# Designing a nanobody against DNA polymerase III subunit epsilon

The target is DNA polymerase III subunit epsilon from Youngiibacter.

Target sequence: METRIIKEYTVIDVETPNAKNDSICSIALLRVKEGKVVSKEYHLVDPEDYFDQFNVRLHGISKTMVKGSPSFSELWRRIGHHFNDGIIVAHNATFDLNVLAKSLRRSNLDVPDFRYVCTYRLSKAVNMGLRRHGLSYVCEYYGIGLEDHHNALCDAVACQEVFARINRSRPVTYADISVSSFSRG

Starting nanobody, numbered sequentially along the chain: QVQLQESGGGLVQPGGSLRLSCAASGSVSSIAAMGWYRQTPGNQRELVATIDADDGKQYADSLKGRFTISRENAENTVYLQMNSLKPEDTAIYYCKYLVKDSTGQAYLYWGQGTQVTVSS

Co-folded model of the target and the binder:
């Protein structure tokens, strides 16, 4: 197993407009080098699809708010490089990456083999006394503030802090990386 | 950059009213939404209300009917009218703006907060 410590990665979080989970209405990307956030991106996205009121109430992104925002395919030309060669970190990462894979297929774009680490799974492995591993519970466990839970930027920032806390006590290495294109999803 | 200034907080008796305002200054491109949040010591910020560019409004369920969010016709000021105030409304109230630039990238701005204290 590769024992090199991961020193460079991109933390992501997405929000979806509806329960089909094949489009996004926002995405955050935090580039991290040597434990420091070196850039933050937060994009509203026109999903070209309807918004369920449940989703709007959960994350606060309405159809009005995304008017004039790029489509997913337009945005992907600018951000896709983070996913081709980089390591992705997310909380419950299989959800976010499956949504992105479906969004790519819906747009007739190639789906990369995502290389990723899931902080939900890391928390389950290291925080054995904790009963729930959703982002808000893990943040509470570590004393990490959540300014606006279910906002993609705020959740990505919190996810990075969770990753950093886990990494301090049990270094995260290339052996922890999962690879998938989520072709069944 | 955008700077936010809250005002209108203070001490009020139970059952009283306050009106909070939040003005934005600086390089404001396109405001997608504005909102109010509140926080008590030892707790996370909680949503109070949001308003979007089409005057679409969302309220926390427990506060609906007592609080009203509005904005000035000019897009740079948001208000929170708080009526029938209760001691449990005591908190620091923060405004938040969601701003988009010409490329579609979005930015969150928070105010510094204004204290509301409801006490006899």
């Amino acid at each position: 197993m590769e024992t090199r410590i991961i020193k460079e990665y991109t933390v992501i979080d997405v929000e979806t407009p509806n329960a089909k989970n094949d489009s996004i209405c926002s995405i955050a990307l935090l580039r991290v080098k040597e434990g420091k956030v070196v850039s933050k991106e937060y994009h509203l996205v026109d999903p070209e699809d309807y918004f369920d009121q449940f989703n709007v109430r959960l994350h606060g992104i309405s159809k009005t708010m995304v008017k004039g925002s790029p489509s997913f395919s337009e945005l992907w030309r600018r951000i896709g490089h983070h996913f081709n060669d980089g390591i992705i970190v997310a909380h419950n990462a299989t959800f976010d990456l499956n949504v992105l894979a479906k969004s790519l297929r819906r747009s007739n774009l190639d789906v990369p083999d995502f290389r990723y680490v899931c902080t939900y799974r890391l928390s389950k492995a290291v925080n054995m006394g904790l009963r729930r591993h959703g982002l808000s519970y893990v943040c509470e466990y570590y004393g990490i503030g959540l300014e606006d839970h279910h906002n993609a930027l705020c959740d990505a920032v919190a996810c990075q802090e969770v990753f950093a806390r886990i990494n301090r006590s049990r270094p995260v290495t290339y052996a922890d990386i999962s690879v998938s294109s989520f072709s069944r999803g | 950059q955008v700077q936010l200034q809250e005002s209108g907080g203070g001490l009020v008796q139970p059952g009283g009213s306050l009106r909070l305002s939040c003005a934005a200054s600086g390089s404001v491109s396109s405001i997608a939404a504005m909102g109010w949040y509140r926080q008590t010591p030892g707790n996370q910020r909680e949503l109070v209300a949001t308003i979007d560019a089409d005057d679409g409004k969302q309220y926390a369920d427990s506060l609906k009917g007592r609080f009203t969010i509005s904005r000035e016709n000019a897009e740079n000021t948001v208000y929170l009218q708080m009526n029938s105030l209760k001691p449990e409304d005591t908190a620091i109230y923060y405004c938040k703006y969601l701003v988009k630039d010409s490329t579609g990238q979005a930015y969150l701005y928070w105010g510094q907060g204004t204290q509301v204290t409801v006490s006899s």

All structures and binding outcomes here are computed predictions, not measurements.

## The CDR loops and target Met65

Round 1 makes two changes, Ala33Val in CDR1 and Leu98Pro in CDR3. Ala33 rests against target Met65, and Leu98 against target Tyr42. When these changes enter the starting design, predicted binding declines sharply. No reliable complex emerges. Proline may distort the base of CDR3, or branched valine may crowd the methionine. The starting design remains the current lead.

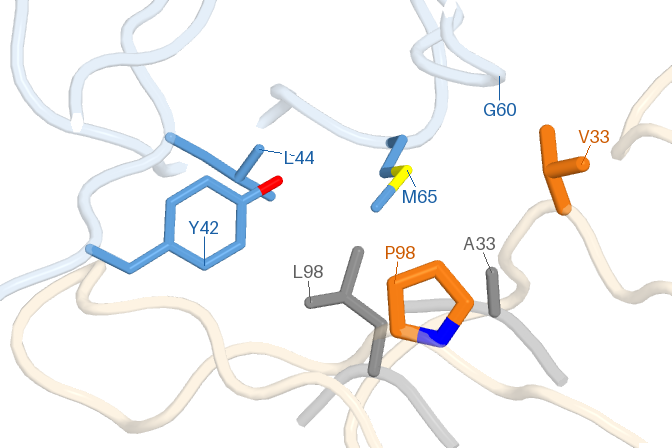
Leu98Pro and Ala33Val near target Tyr42 and Met65, with old side chains gray, new ones orange and target residues blue. The close-ups each come from a single predicted structure, whose polar contacts are dashed; the discussion ignores those that don't recur across predictions.

Round 2 pairs Ala33Arg, again beside target Met65, with Gln105Leu in CDR3, where glutamine lies against target His43. Grafting them onto the current lead loosens its predicted grip. Arg33 keeps the Met65 contact and hydrogen bonds to the backbone of target Gly60, while Leu105 touches target Glu41 and His43. Binder Arg45 also meets target Glu147, but binder Asp54 loses its salt bridge to target Lys67, which may outweigh these gains.

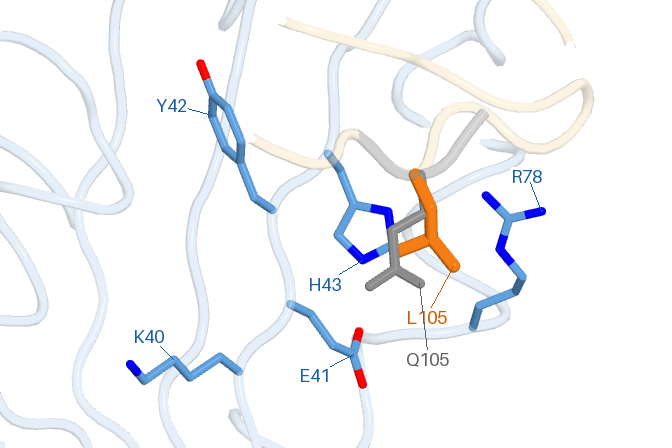
Gln105Leu beside target Glu41 and His43.

Round 3 combines Ala53Asn in CDR2 with Lys100Tyr in CDR3. Ala53 only grazes target Thr64, whereas Lys100 lies along target Leu44 and hydrogen bonds to Ser69 and the backbone of Met65 and Lys67. Under this variant, the modelled interaction is strongly disfavoured. The binder finds no dependable placement, plausibly because tyrosine cannot replace an amino group that donates several hydrogen bonds at once.

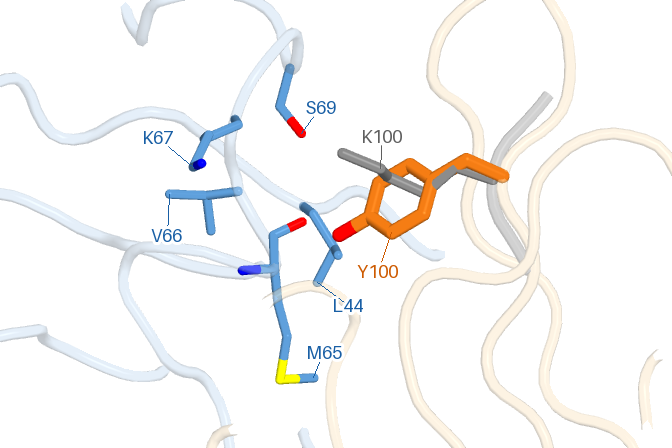
Lys100Tyr overlaid on the lead's pose, near target Leu44, Met65 and Ser69.

Round 4 tries Asp52Val and Asp54Ser in CDR2. Both aspartates touch target Thr64; Asp52 hydrogen bonds to target Ser62, and Asp54 bonds to Thr64 and pairs with target Lys67. In this binder, the changes greatly reduce predicted binding. The complex becomes uncertain, perhaps because valine's side chain cannot hydrogen bond and serine cannot form a salt bridge.

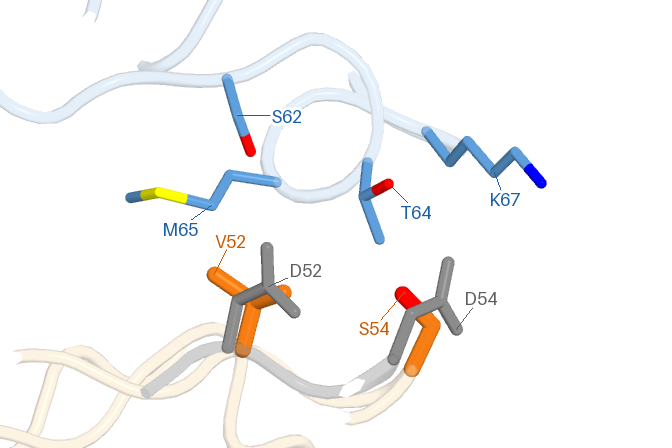
Asp52Val and Asp54Ser beside target Ser62, Thr64 and Lys67.

Round 5 introduces Ala32Met in CDR1 and Thr103Gln in CDR3. Ala32 sits against target Met65, while Thr103 brushes target Pro70 and Arg78. Per the model, the pair probably lowers affinity by a wide margin. No convincing arrangement remains. Position 32 may lack room for methionine, although the glutamine could also contribute.

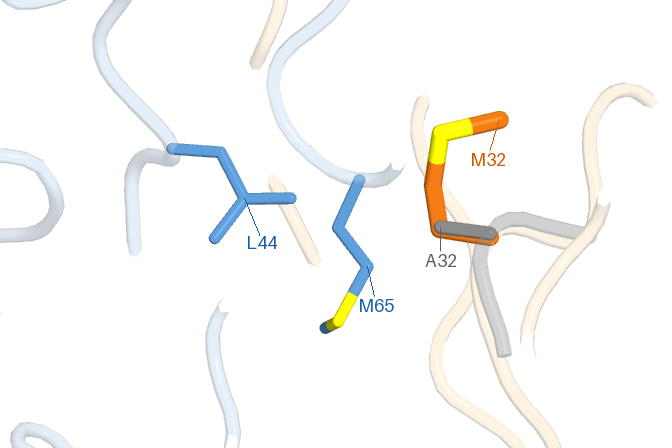
Ala32Met near target Leu44 and Met65.

## CDR3 along the target strand

Round 6 makes Ala106Phe and Leu108Glu. Both original residues lie against target Tyr42; Ala106 also forms a backbone hydrogen bond with it, and Leu108 reaches target Leu153. When these changes are introduced, predicted binding falls steeply. No trustworthy complex results. A bulky ring could prise the paired backbones apart, and glutamate is a poor match for a nonpolar patch.

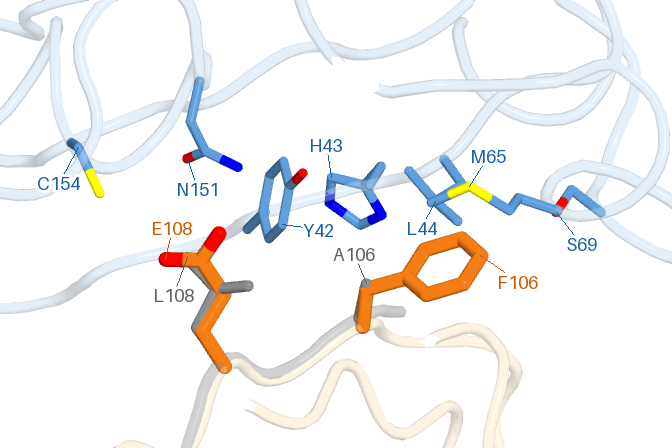
Leu108Glu and Ala106Phe overlaid on the lead's pose, near target Tyr42 and Leu44.

Round 7 couples Lys100Asn with Gln105Tyr, altering the lysine that bonds to the target's Met65–Ser69 stretch and the glutamine on target His43. Grafting them onto the current lead greatly weakens its modelled grip. Its placement is unresolved. Asparagine is probably too short to reach the lysine's partners, though tyrosine's share of the loss is unknown.

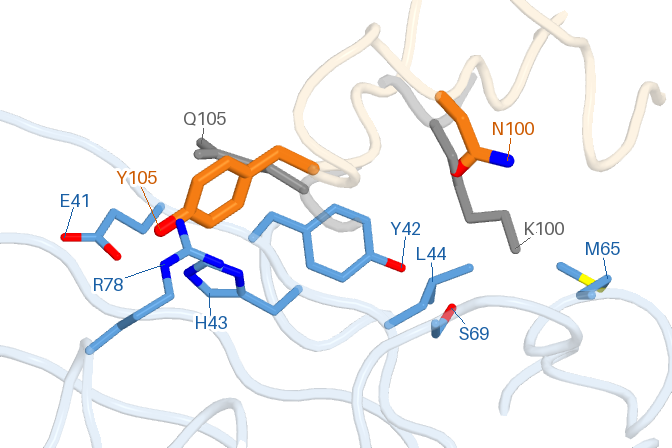
Lys100Asn and Gln105Tyr overlaid on the lead's pose, near target His43, Met65 and Ser69.

## CDR2 and the target helices

Round 8 changes CDR2 with Gln58Ile and Tyr59Trp. Gln58 skims target Val56 and Arg57, and Tyr59 hardly meets Arg57. Under this variant, the predicted interaction is favoured, and it becomes the current lead. Ile58 settles against target Val56, Arg57 and Gly60, and binder Asp52 gains contact with target Met65. Trp59 makes no consistent contact, so nonpolar packing by isoleucine is the likelier explanation, though the two are not tested separately.

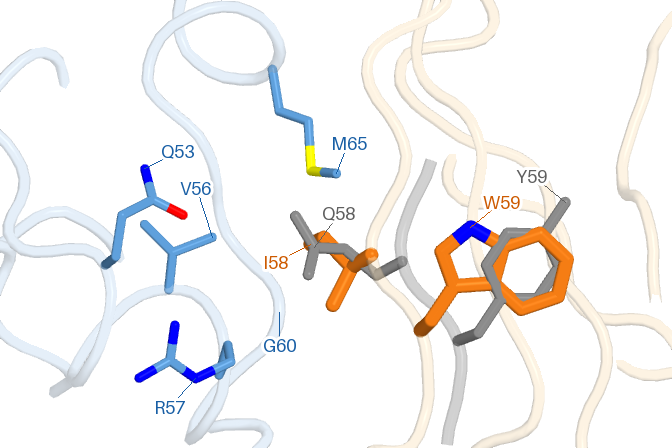
Gln58Ile and Tyr59Trp beside target Val56, Arg57 and Gly60.

Round 9 combines Asp54Lys with Tyr107Lys in CDR3. Asp54 bonds to target Thr64 and Lys67, while Tyr107 only brushes target Tyr42. In this binder, the two lysines sharply reduce predicted binding. Lys54 still touches Thr64 but loses both polar bonds, and Lys107 has no lasting partner. Replacing an attraction to Lys67 with a like charge is the probable cost.

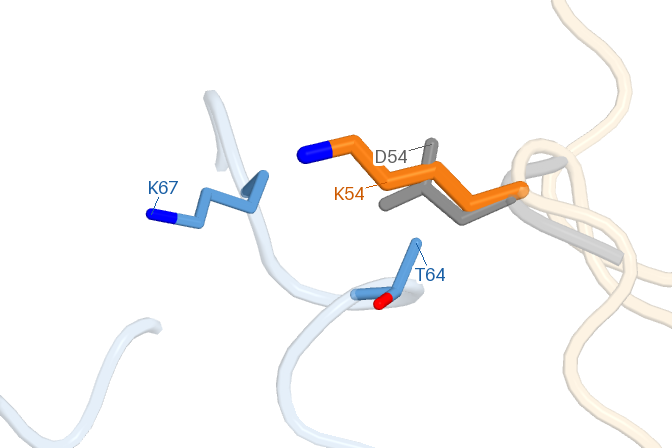
Asp54Lys beside target Thr64 and Lys67.

Round 10 tests Ile58Gly and Thr103Glu. Ile58 covers target Val56, Arg57 and Gly60, and in the current lead the Thr103 backbone hydrogen bonds to target Arg78. Per the model, affinity probably drops a long way. The complex is no longer well defined. Glycine removes isoleucine's packing surface and adds flexibility, either of which could matter, as could the new glutamate.

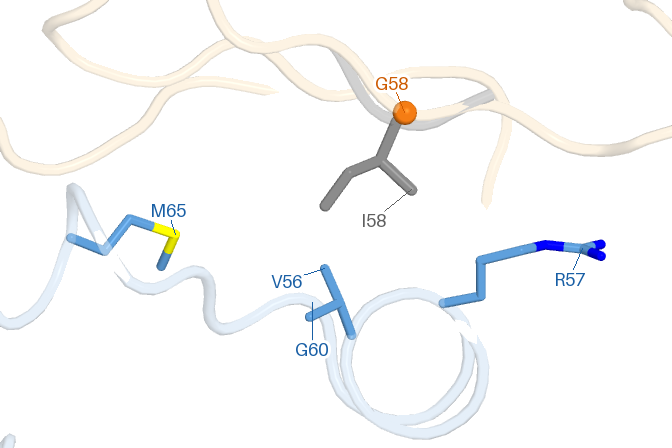
Ile58Gly near target Val56, Arg57 and Gly60.

## The CDR3 tip and the CDR2 turn

Round 11 joins Gly104Ser to Gln105Leu. Gly104 lightly touches target His43, Leu44 and Pro70, and Gln105 rests on His43. When the pair is introduced, predicted binding holds about steady, so the current lead stays. Ser104 hydrogen bonds to target His43 and Arg78 and meets Pro70, while Leu105 touches target Glu41 and His43. These added contacts bring no clear gain, perhaps because exposed polar groups bond about as well to water.

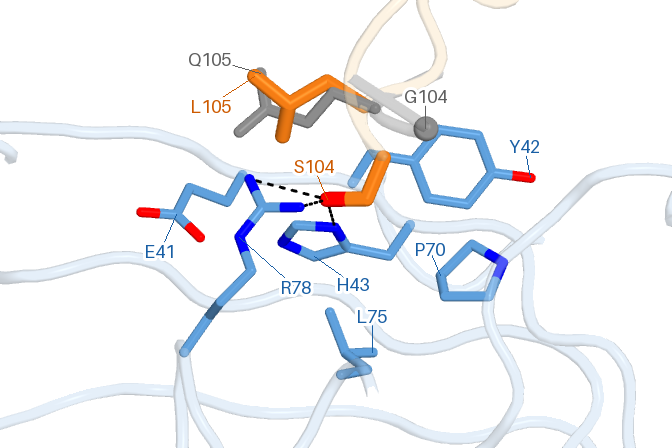
Gly104Ser and Gln105Leu near target Glu41, His43, Pro70 and Arg78.

Round 12 makes Gly104Arg and Ala106Tyr. Gly104 skirts target His43, Leu44 and Pro70; Ala106 pairs with the backbone of target Tyr42 and now also touches Leu44. Grafting these changes onto the current lead loosens its predicted grip severely. No credible complex forms. Both side chains are far larger than those they replace and may hold CDR3 away from the strand.

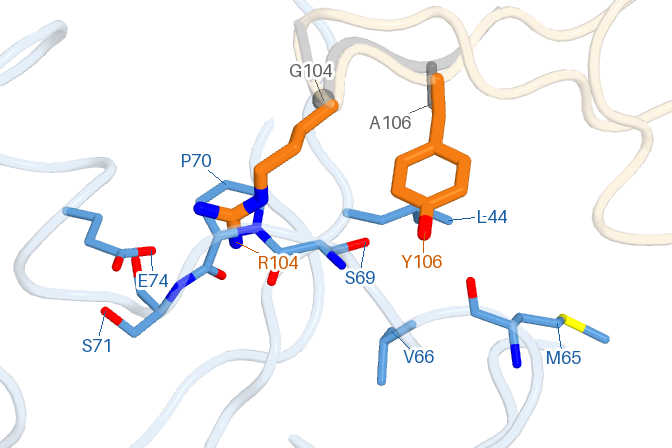
Ala106Tyr and Gly104Arg overlaid on the lead's pose, near target Leu44, Ser69 and Pro70.

Round 13 lengthens both CDR2 acids with Asp52Glu and Asp54Glu. Between them, the aspartates engage target Ser62, Thr64, Met65 and Lys67. Under this variant, the modelled interaction is essentially unaffected, and the current lead is kept. Glu52 hydrogen bonds to Ser62 and Thr64, and Glu54 preserves the salt bridge. Binder Trp59 gains contact with target Gln53, Val56 and Arg57, but binder Ile58 loses some packing and binder Lys100 loses its bond to target Ser69. The gains and losses appear to cancel.

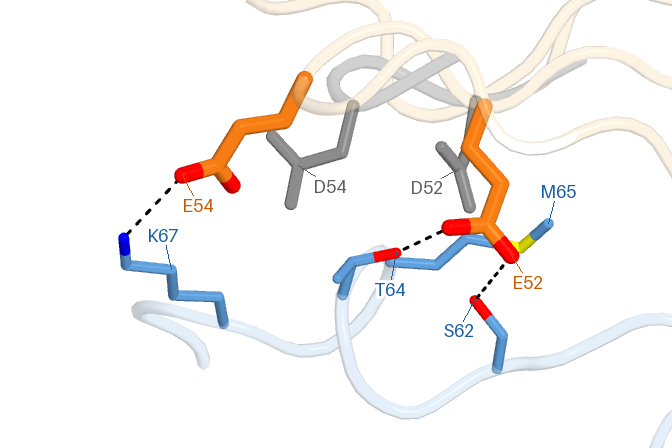
Asp52Glu and Asp54Glu beside target Ser62, Thr64 and Lys67.

Round 14 tries Gln105Glu and Ala106Ile, where the original residues lie along target Tyr42, His43 and Leu44. In this binder, the changes reduce predicted binding substantially. No clear docking arrangement survives. Glu105 may be repelled by nearby target Glu41, and isoleucine, like the aromatic residues tried at 106, may be too large.

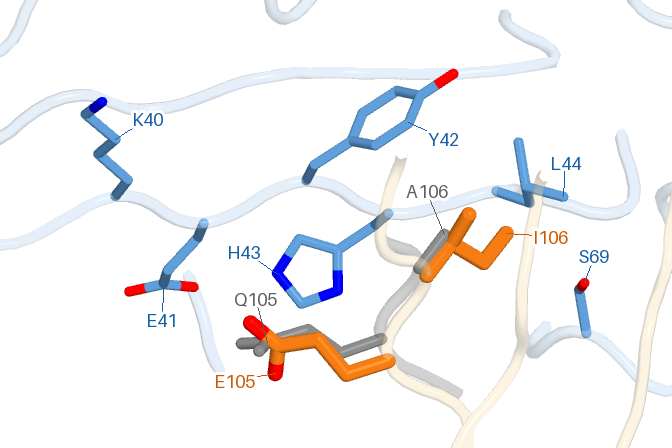
Gln105Glu and Ala106Ile overlaid on the lead's pose, near target Glu41, Tyr42 and His43.

## Across the three loops

Round 15 pairs Ile58Asp with Gln105Gly, replacing the isoleucine on target Val56, Arg57 and Gly60 and the glutamine on target His43. Per the model, affinity is probably much lower. The binder's position is uncertain. Aspartate presumably cannot replace nonpolar packing, even beside an arginine, and glycine leaves no side chain to meet His43.

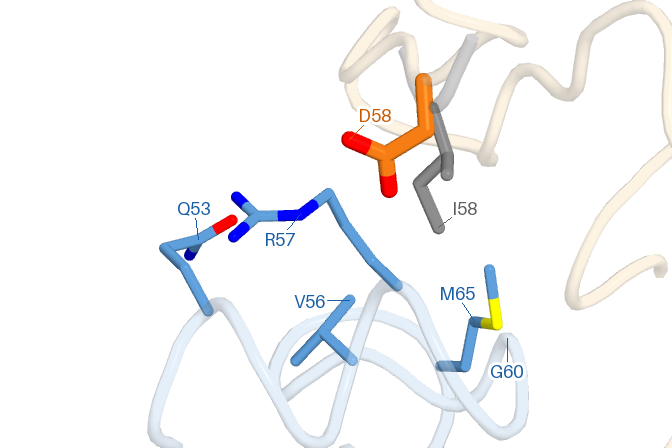
Ile58Asp overlaid on the lead's pose, near target Val56, Arg57 and Gly60.

Round 16 introduces Asp52Ser and Thr103Leu. Asp52 bonds to target Ser62 and touches Thr64 and Met65, while the Thr103 backbone bonds to target Arg78. When these changes are made, predicted binding declines. Leu103 keeps the backbone bond, but Ser52 retains only Met65, and binder Asp54 loses its salt bridge to target Lys67. As in round 2, losing that bridge may explain the weaker prediction.

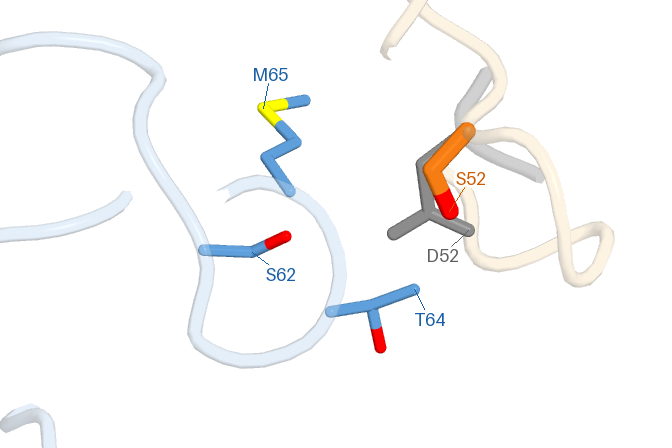
Asp52Ser beside target Ser62, Thr64 and Met65.

Round 17 makes Thr50Leu and Asp54Glu in CDR2. Thr50 has no regular target partner, while Asp54 engages target Thr64 and Lys67. Grafting the pair onto the current lead improves its predicted grip, and both changes are carried forward. Leu50 reaches target Gly60 and Met65, and Glu54 keeps the salt bridge, though not the hydrogen bond to Thr64. Elsewhere, binder Asp61 gains packing on target Arg57, binder Asp52 loses its bond to target Ser62, and binder Tyr37 stops packing on target Asp148. Leucine probably fills a nonpolar gap, but its effect is not isolated.

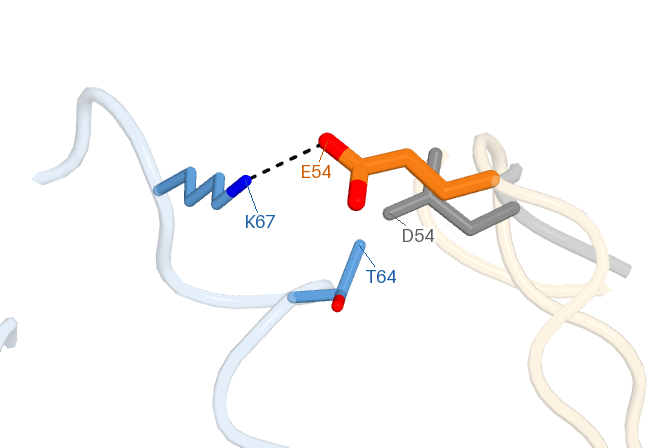
Asp54Glu beside target Thr64 and Lys67.

Round 18 combines Ala33Gly with Gln105Arg. Ala33 rests on target Met65, and Gln105 on target His43. Under this variant, the predicted interaction is favoured, making it the current lead. Gly33 scarcely touches Met65, while Arg105 hydrogen bonds to the backbone of target Lys40 and lies against Glu41. Arginine's reach and positive charge may suit this site, and glycine may ease crowding around the methionine; either could account for the gain.

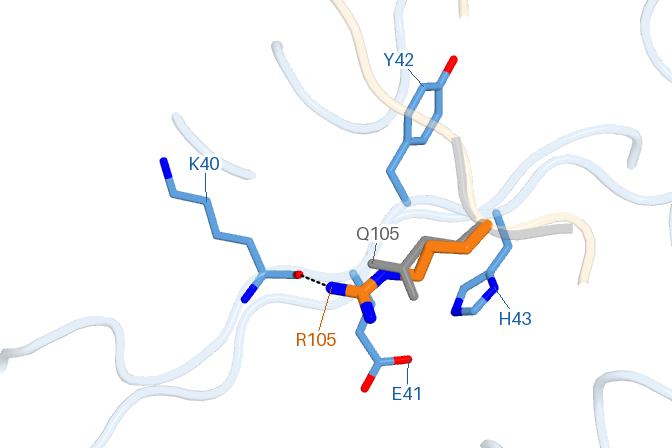
Gln105Arg beside target Lys40, Glu41 and His43.

## What the target asks of a binder

The best design overall comes from round 18 and carries Ala33Gly, Thr50Leu, Asp54Glu, Gln58Ile, Tyr59Trp and Gln105Arg. It is predicted to bind far better than the starting nanobody, with a confidently modelled interface.

Final sequence: QVQLQESGGGLVQPGGSLRLSCAASGSVSSIAGMGWYRQTPGNQRELVALIDAEDGKIWADSLKGRFTISRENAENTVYLQMNSLKPEDTAIYYCKYLVKDSTGRAYLYWGQGTQVTVSS

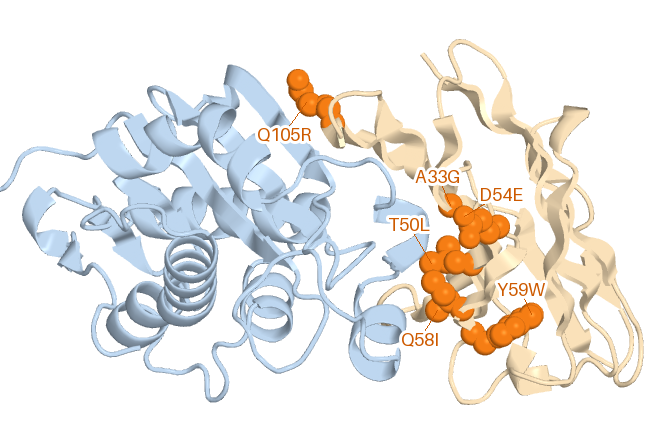
The whole final complex, with the target pale blue, the binder pale orange and side chains that differ from the start shown as orange spheres.

Because the changes come in pairs, preferences at single positions are inferences. On the target's helical side, the predictions favour nonpolar residues at binder positions 50 and 58, covering target Met65, Gly60, Val56 and Arg57, with small residues at binder positions 32 and 33. They also favour acids at binder positions 52 and 54, the latter facing target Lys67. Salt bridges from binder Asp61 to target Arg57 and from binder Lys96 to target Asp148 appear in both the starting and final designs, although neither is tested.

Along the target strand, the predictions favour a CDR3 that can lie close enough to pair backbones: glycine or serine at 104 and alanine at 106, supported by leucines at 98 and 108 against target Leu44 and Tyr42. They favour keeping binder Lys100 for its hydrogen bonds to the target's Met65–Ser69 stretch, and placing arginine at 105 beside target Glu41.

The predictions argue against bulk at binder positions 32, 104 and 106, proline at 98, replacing Lys100, giving up the negative charge at 54, and stripping the nonpolar side chain from 58.